Side-chain substitutions in a minibinder against a cupin domain protein

The target is a cupin domain-containing protein from a Deltaproteobacteria bacterium: MISTFVWAQGLKTQPRRVSKALRKKRFSREVFMAAKVVKEEERSFEPVEWGRTKNLFGPKSGGAEFLKINITEYAVGSGHRLHKHPGQEEVIFILDGEGVTLTDKGDVPVGPGSCIFVPAGEDHATFNVLKDKPLKALIIKSPPDEAK

The starting binder is a helical design of 84 residues: MTKEEVKEAYKEIAVEFFRLLNRAFGGSGGKGYPEDKKKFAKYLKKMQKITKELLKEKGSDNLTAEDYEELARRFEEVIEAAKR

A model of the two together, with the target as the first chain:
């Protein structure tokens, strides 16, 4: 209850004291970490069992220490088999197409704008349910490597 | 069938196929389901091939209810073969 309000206020506005001080001290180019931008077309797809994937950011691509960020396309008639990621949370955000995510509590249809959060160690499977179009998703995993 | 009806018919058989394939070979930590990545991939590719052949013959906009009944029968055959 109170923690919910702190969450909302902390996310809604910039922290007054810390954010302001950090901006003043961090505007030096020597200390400030710059945002990095990759366009999707600058990265190449690599095949995987269920379609193709490309890495946008990770420890070996753009220096993302805590995240691995991929674009994945699930091919027609394909899906990622039931699996889990020990010690790793996963977000699957659907960009285009239609799919289904199998969970312990049943099948959940997903489409553009659907955000699937997979807690660490939870089984899930995602499948393309369209006969003529890839299911395209943004995949975020944290930490970027599975447990250890 | 309307385009929407065709889409829903395909989704129903595709979801059932995927569910059964996962139970047979998909694995699941701690649930005791068998895991066989090679067989999972093999039978998934068979479904893809069957679907691709149908779309090549007919075009995605020309499918009929009979085409989907035949697709469902062929997917069922794939699942039965996979159980062996």
């Amino acid at each position: 209850m109170i923690s919910t309000f702190v969450w909302a206020q902390g996310l809604k506005t910039q922290p007054r004291r810390v954010s302001k001080a950090l901006r003043k001290k961090r505007f030096s180019r020597e200390v400030f970490m710059a945002a990095k931008v990759v366009k999707e077309e600058e990265r190449s797809f690599e095949p995987v069992e269920w379609g193709r994937t490309k890495n946008l950011f990770g420890p070996k691509s753009g220096g993302a220490e805590f995240l691995k960020i991929n674009i994945t396309e699930y091919a027609v008639g394909s899906g990622h088999r039931l699996h889990k990621h020990p010690g790793q949370e996963e977000v699957i955000f659907i960009l285009d197409g239609e799919g289904v995510t199998l969970t312990d509590k049943g099948d959940v249809p997903v489409g553009p704008g659907s955000c699937i959060f997979v807690p660490a160690g939870e089984d899930h499977a995602t499948f393309n349910v369209l006969k003529d179009k890839p299911l395209k998703a943004l995949i975020i995993k944290s930490p970027p490597d599975e447990a250890k | 069938m309307t385009k929407e009806e065709v889409k829903e018919a395909y989704k129903e058989i595709a979801v059932e196929f995927f569910r059964l394939l996962n139970r047979a070979f998909g694995g699941s930590g701690g649930k005791g389901y068998p895991e066989d990545k090679k067989k999972f991939a093999k039978y998934l590719k068979k479904m893809q091939k069957i679907t691709k052949e149908l779309l090549k013959e007919k075009g995605s906009d020309n499918l009929t209810a009979e085409d989907y009944e035949e697709l469902a029968r062929r997917f069922e055959e794939v699942i039965e073969a996979a159980k062996r």

The site combines strands and loops. The target's strands present V100, L102, A125, T126 and F127, a largely nonpolar patch with acidic E98 and D107 around it. The loops supply the stretch from V76 to K84 and another from V129 to D132. The binder meets this surface with its first two helices and the loops that follow them.

All structures and binding effects here are computed rather than measured, and could be mistaken. Each round modifies the incumbent, the best design so far, and is compared with it.

Round 1 is K7Q + F18L, which in a word is predicted to be worse, and by a wide margin. In the starting design, binder K7 in helix 1 forms a salt bridge with target E98 and leans on L130, while binder F18 lies against target G79, L102, A125, T126 and F127. The variant has no reliable pose. Glutamine gives up the charge and leucine the broad aromatic face, and either loss could be responsible.

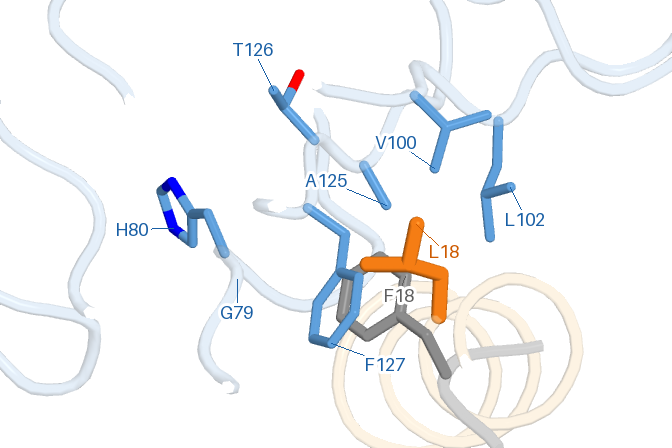
F18L, laid onto the earlier design's pose, by target L102, A125 and F127, with the old side chain gray, the new one orange and target residues blue. In every panel, a dashed line is a polar contact in that particular model; the discussion ignores those that don't recur across predictions.

In round 2, K11I + F18W + L63A comes out as a predicted loss for binding. Isoleucine cannot keep binder K11's salt bridge to target E98, tryptophan asks for more room at position 18, and alanine shortens a loop side chain that rested on target K131. The model cannot place this variant with confidence, and the three effects cannot be separated.

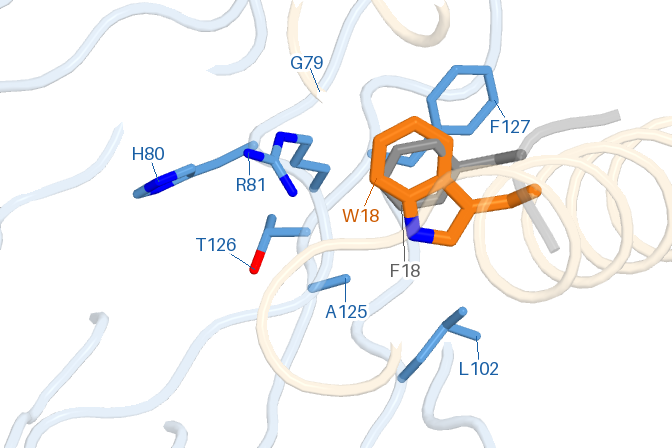
F18W among target G79, H80, L102, A125 and F127.

Round 3 introduces K11E + L44M, and the result is a steep decline in predicted binding, with no dependable pose. Binder K11 had paired with target E98 and touched V129, so a glutamate here would plausibly turn attraction into repulsion. However, binder L44 in helix 2 had its own contacts with target S78 and F127, and the more flexible methionine may contribute.

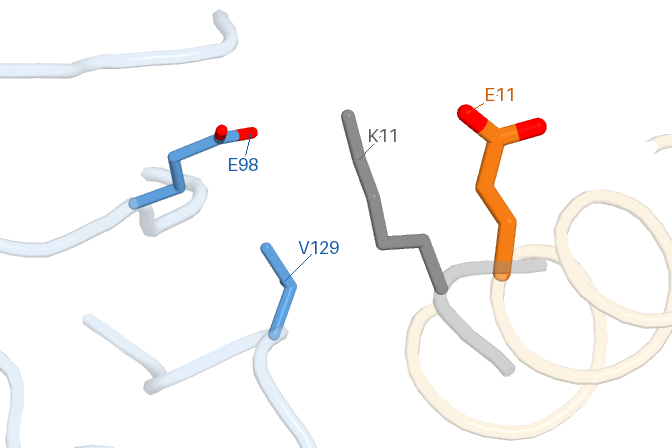
K11E, laid onto the earlier design's pose, beside target E98 and V129.

The prediction for round 4, F18Y, can be summed up as much worse. The only addition is a hydroxyl at the tip of the ring, yet the complex is no longer confidently modelled. A likely reading is that the nonpolar surface around target L102, A125 and F127 offers the hydroxyl neither room nor a good hydrogen-bond partner.

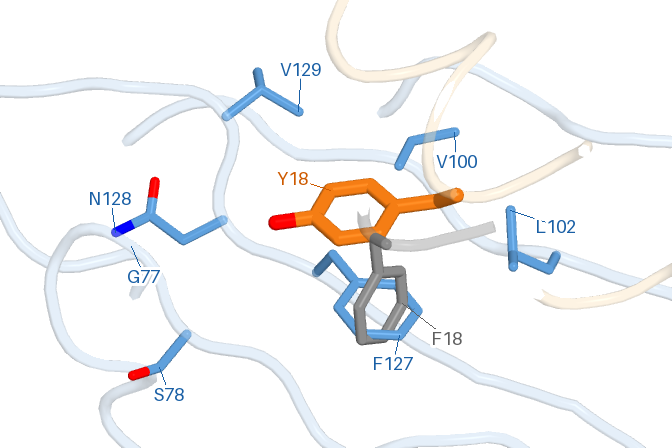
F18Y with target G77, S78, V100, L102 and F127.

Round 5, F18V + G27K + Y68R, amounts to a large predicted loss. Valine is probably too short to span the patch that binder F18 covered. Binder G27, which only grazed target L82, gives up glycine's freedom in a loop, and Y68 in helix 3 had no lasting contact with the target. With no trustworthy pose, the share of each is unknown.

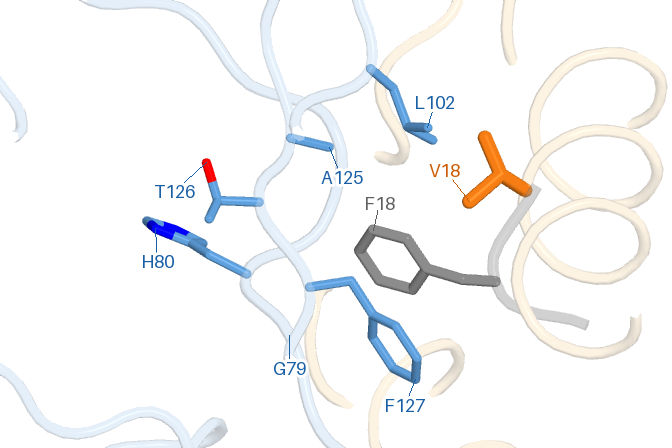
F18V, laid onto the earlier design's pose, facing target L102, A125 and F127.

Make A14F + F18V in round 6, and predicted binding falls sharply. Binder A14 sits a helical turn from position 18 and just brushes target F127. Moving the aromatic ring there does not make up for its removal from position 18, and it may crowd F127 as well. No convincing pose emerges.

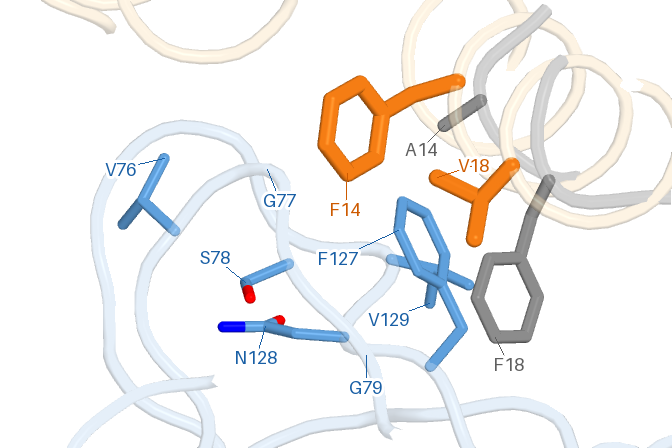
A14F and F18V, laid onto the earlier design's pose, near target G77, S78 and F127.

For round 7, Y33D, the computed verdict is far worse. Binder Y33, in helix 2, lay against target L82, and a short, charged aspartate is a poor stand-in for a ring beside a leucine. The variant lacks a reliable pose, which suggests that the starting design depends on this contact. It remains the incumbent.

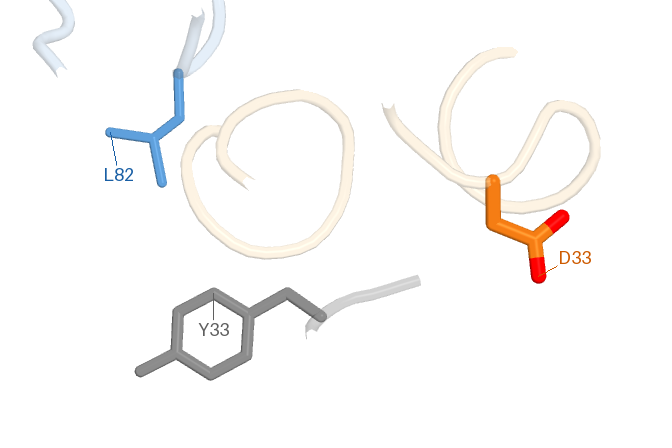
Y33D, laid onto the earlier design's pose, next to target L82.

Round 8, K7D + D36N, registers as a predicted gain for binding. Position 7 changes partners: where the lysine paired with target E98, the aspartate forms a salt bridge with target K131. Binder D36 had no stable contact, and N36 lightly touches target R81. Elsewhere, binder F25 gains a backbone hydrogen bond to R81, N22 reaches target F127, and F18 trades target G79, L102 and A125 for G77. The new charge pair is a plausible cause, though neither substitution is tested alone. Both are carried forward in the new incumbent.

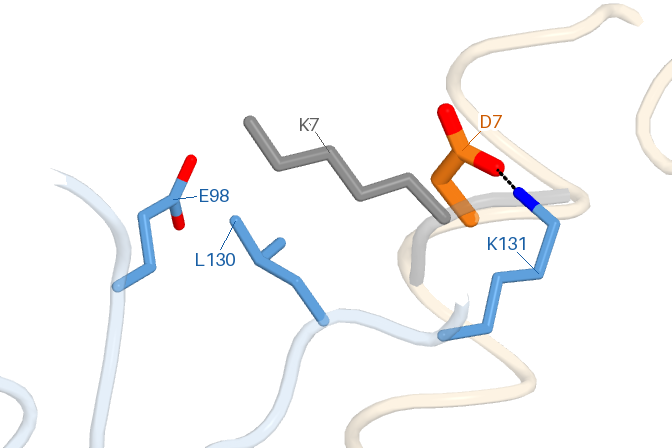
K7D with target E98, L130 and K131.

Round 9 brings in T51I, with no real shift in predicted binding. Binder T51 in helix 2 had no regular partner, and isoleucine only skims target V76 and G77, perhaps too lightly to matter. Binder F18 returns to target G79 and L102 and A14 meets F127, while N22 and F40 lose F127. The incumbent stands.

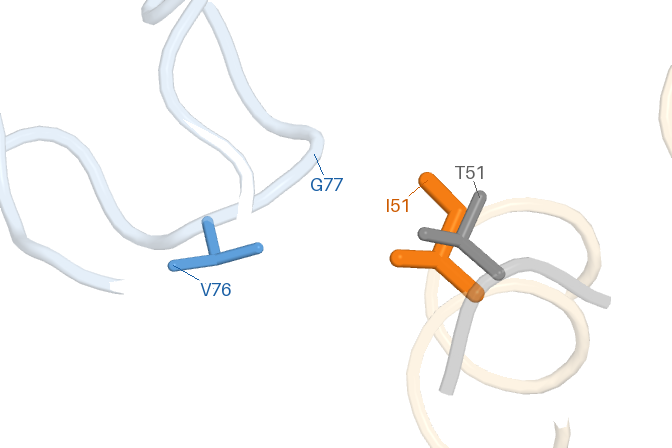
T51I near target V76 and G77.

In a word, round 10, A14V + F17A + Y33D, is predicted to be neutral. Binder V14 now rests on target F127, position 17 stays clear of the target, and D33 loses the contact that Y33 makes with target R81 in this incumbent. Y33D was very costly in round 7, so the need for tyrosine seems to depend on context. The changed background or the accompanying substitutions may compensate. None of the three is kept.

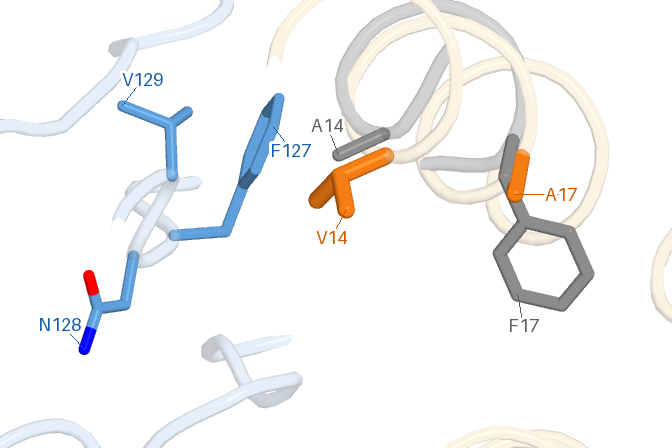
A14V and F17A with target F127, N128 and V129.

Round 11, F18W, counts as a loss for modelled binding. The incumbent's F18 touches target G77 and F127, whereas tryptophan spreads over G79, H80, L102, A125 and F127. Wider contact does not explain a poorer result. The larger ring may fit awkwardly and displace the binder, which would be consistent with the loss of the distant hydrogen bond from binder S60 to target D132.

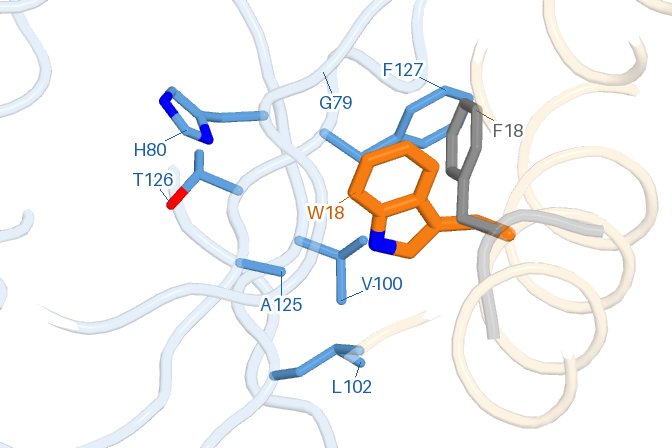
F18W against target G79, H80, L102, A125 and F127.

Introduce L55I in round 12, and predicted binding stays about where it was. Both isomers, in helix 2 of the binder, lie against target K131. The contact appears to need a nonpolar side chain without being particular about its branching. The incumbent keeps leucine.

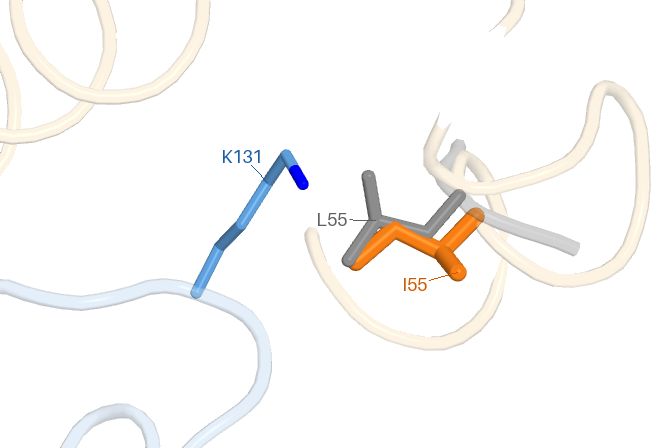
L55I beside target K131.

Round 13, M47R, is summed up by the prediction as far worse. Binder M47 in helix 2 makes only glancing contact with target G77, and the arginine variant has no credible pose. So faint a contact does not account for the size of the drop. Methionine did lie on target F127 in the starting design, so a charge here may be too close to the nonpolar patch, or may upset the binder's own packing.

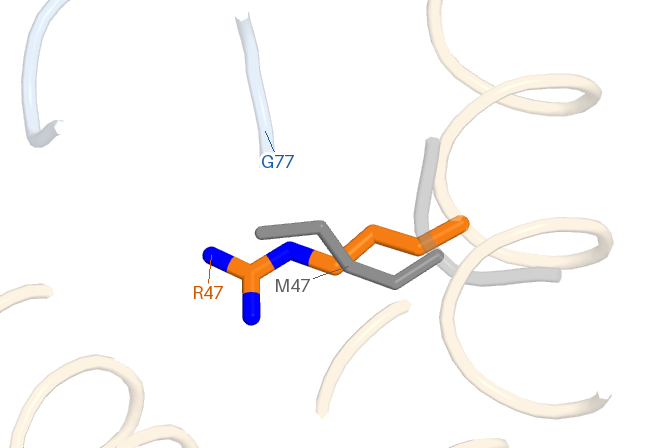
M47R, laid onto the earlier design's pose, near target G77.

Round 14, T51I + S60P + Y68L, is a gain for binding as modelled. Binder I51 again skims target V76 and G77. S60 had hydrogen bonds to target K131 and D132, and proline instead nestles against D132, while L68 drops the tyrosine's faint contact with K131. Binder A14 settles on target F127 and F18 moves from G77 to G79 and L102, although Y10 loses V129 and N22 loses F127. Since T51I alone was neutral, the gain probably involves the other substitutions or the combination, perhaps through proline stiffening the loop. All three enter the incumbent.

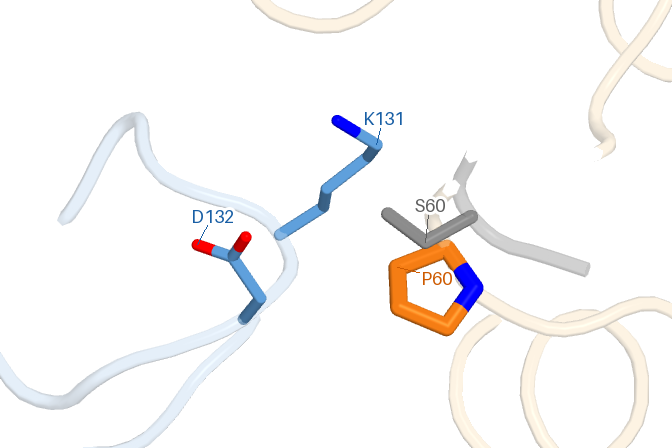
S60P by target K131 and D132.

With K52L in round 15, what follows is an improvement in predicted binding. Binder K52 in helix 2 had no steady partner, but leucine packs against target V76. The neighboring I51 also closes onto target G77, while L44 lets go of S78. Matching a nonpolar side chain to the valine probably extends the buried surface along this loop. K52L is carried forward.

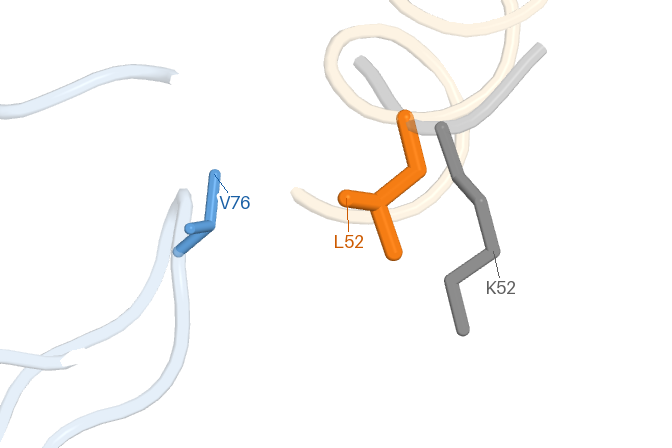
K52L next to target V76.

The one-word prediction for round 16, A41E, is neutral. Binder A41 in helix 2 hardly reached target E49, and glutamate touches it while bringing two negative charges close. The added contact may offset the repulsion, or solvent may screen it. The incumbent retains alanine.

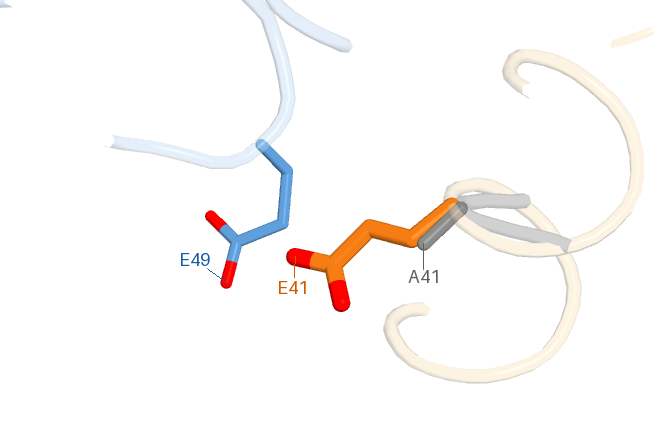
A41E beside target E49.

Round 17, N22Q + L63M, works out as a predicted loss. Binder N22 in helix 1 sits against target R81 and L82 and hydrogen bonds to the L82 backbone. Glutamine keeps R81 but leaves L82 for L102 and A125, and binder F18 loses target H80. M63 touches target K131 much as leucine did. The contacts point to the longer amide missing its backbone partner, though a cost from L63M cannot be excluded.

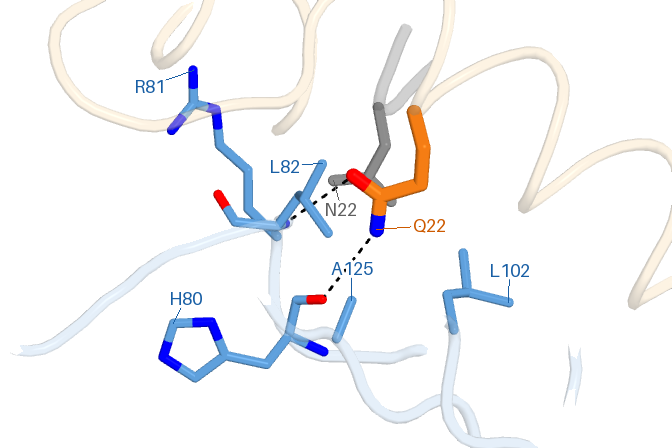
N22Q among target H80, R81, L82, L102 and A125.

Put F18Y + R84Q into round 18, and predicted binding declines. The incumbent's F18 covers target G79, H80, L102, A125, T126 and F127, but tyrosine retains only F127, and binder N22 comes away from target R81. Binder position 84 has no lasting target contact in either form. Together with round 4, this suggests that the hydroxyl keeps the ring from seating.

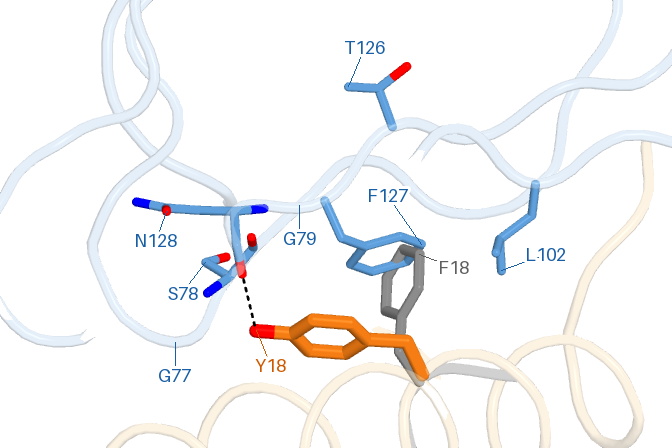
F18Y with target G77, S78, G79, L102 and F127.

Round 19, A14I + Q48V, is in short predicted to be much worse. Binder Q48 in helix 2 hydrogen bonds to the backbone of target V76 and touches G77, whereas valine has no polar group and contacts S78 instead. I14 stays on target F127. Binder V15 and S28 pick up target F127 and K84, but F18 loses H80, A125 and T126. The missing hydrogen bond, or a bulkier residue at 14 levering the ring away, could each explain the drop.

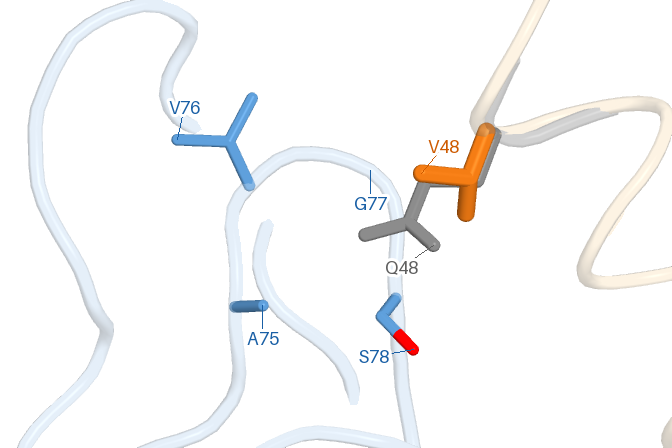
Q48V along target A75, V76, G77 and S78.

The best design overall is the incumbent from round 15, carrying K7D + D36N + T51I + K52L + S60P + Y68L. It has a confidently modelled interface and is predicted to bind far better than the start.

Its sequence is: MTKEEVDEAYKEIAVEFFRLLNRAFGGSGGKGYPENKKKFAKYLKKMQKIILELLKEKGPDNLTAEDLEELARRFEEVIEAAKR

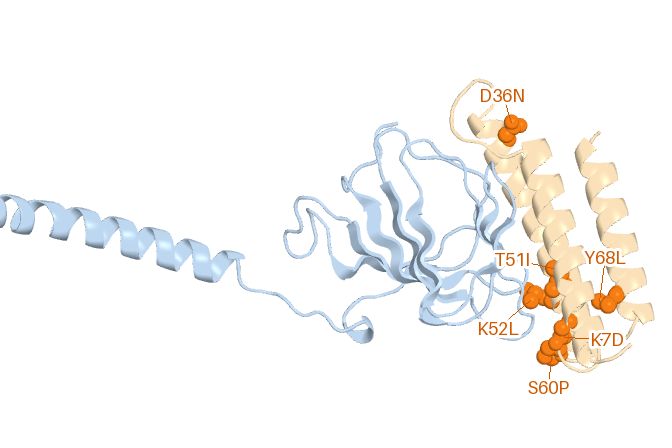
The final complex, with the target pale blue, the binder pale orange and side chains that differ from the start as orange spheres.

The predictions favor a binder built around phenylalanine at position 18, covering target G79, H80, L102, A125, T126 and F127. Tyrosine and tryptophan each do worse alone, and leucine and valine appear only in poorer combinations. Beside it, A14 meets target F127 and V15 meets V100. Valine at 14 is tolerated in combination, but the designs with isoleucine or phenylalanine there fare badly.

Along the target's V76 to K84 loop, the favored design hydrogen bonds to the backbone through N22 and Q48 and packs nonpolar L52 and I51 against V76 and G77, with the clearest evidence for leucine at 52. Around the rim it pairs opposite charges: binder D7 with target K131, K11 with E98, and R19 with D107. Binder Y10, L55, P60 and L63 also gather around K131, and isoleucine serves about as well at 55.

The predictions argue against arginine at 47 and, depending on context, aspartate at 33. Less certainly, because these changes came with others, they discourage removing or reversing the charge at 11, lengthening the amide at 22 and giving up the amide at 48.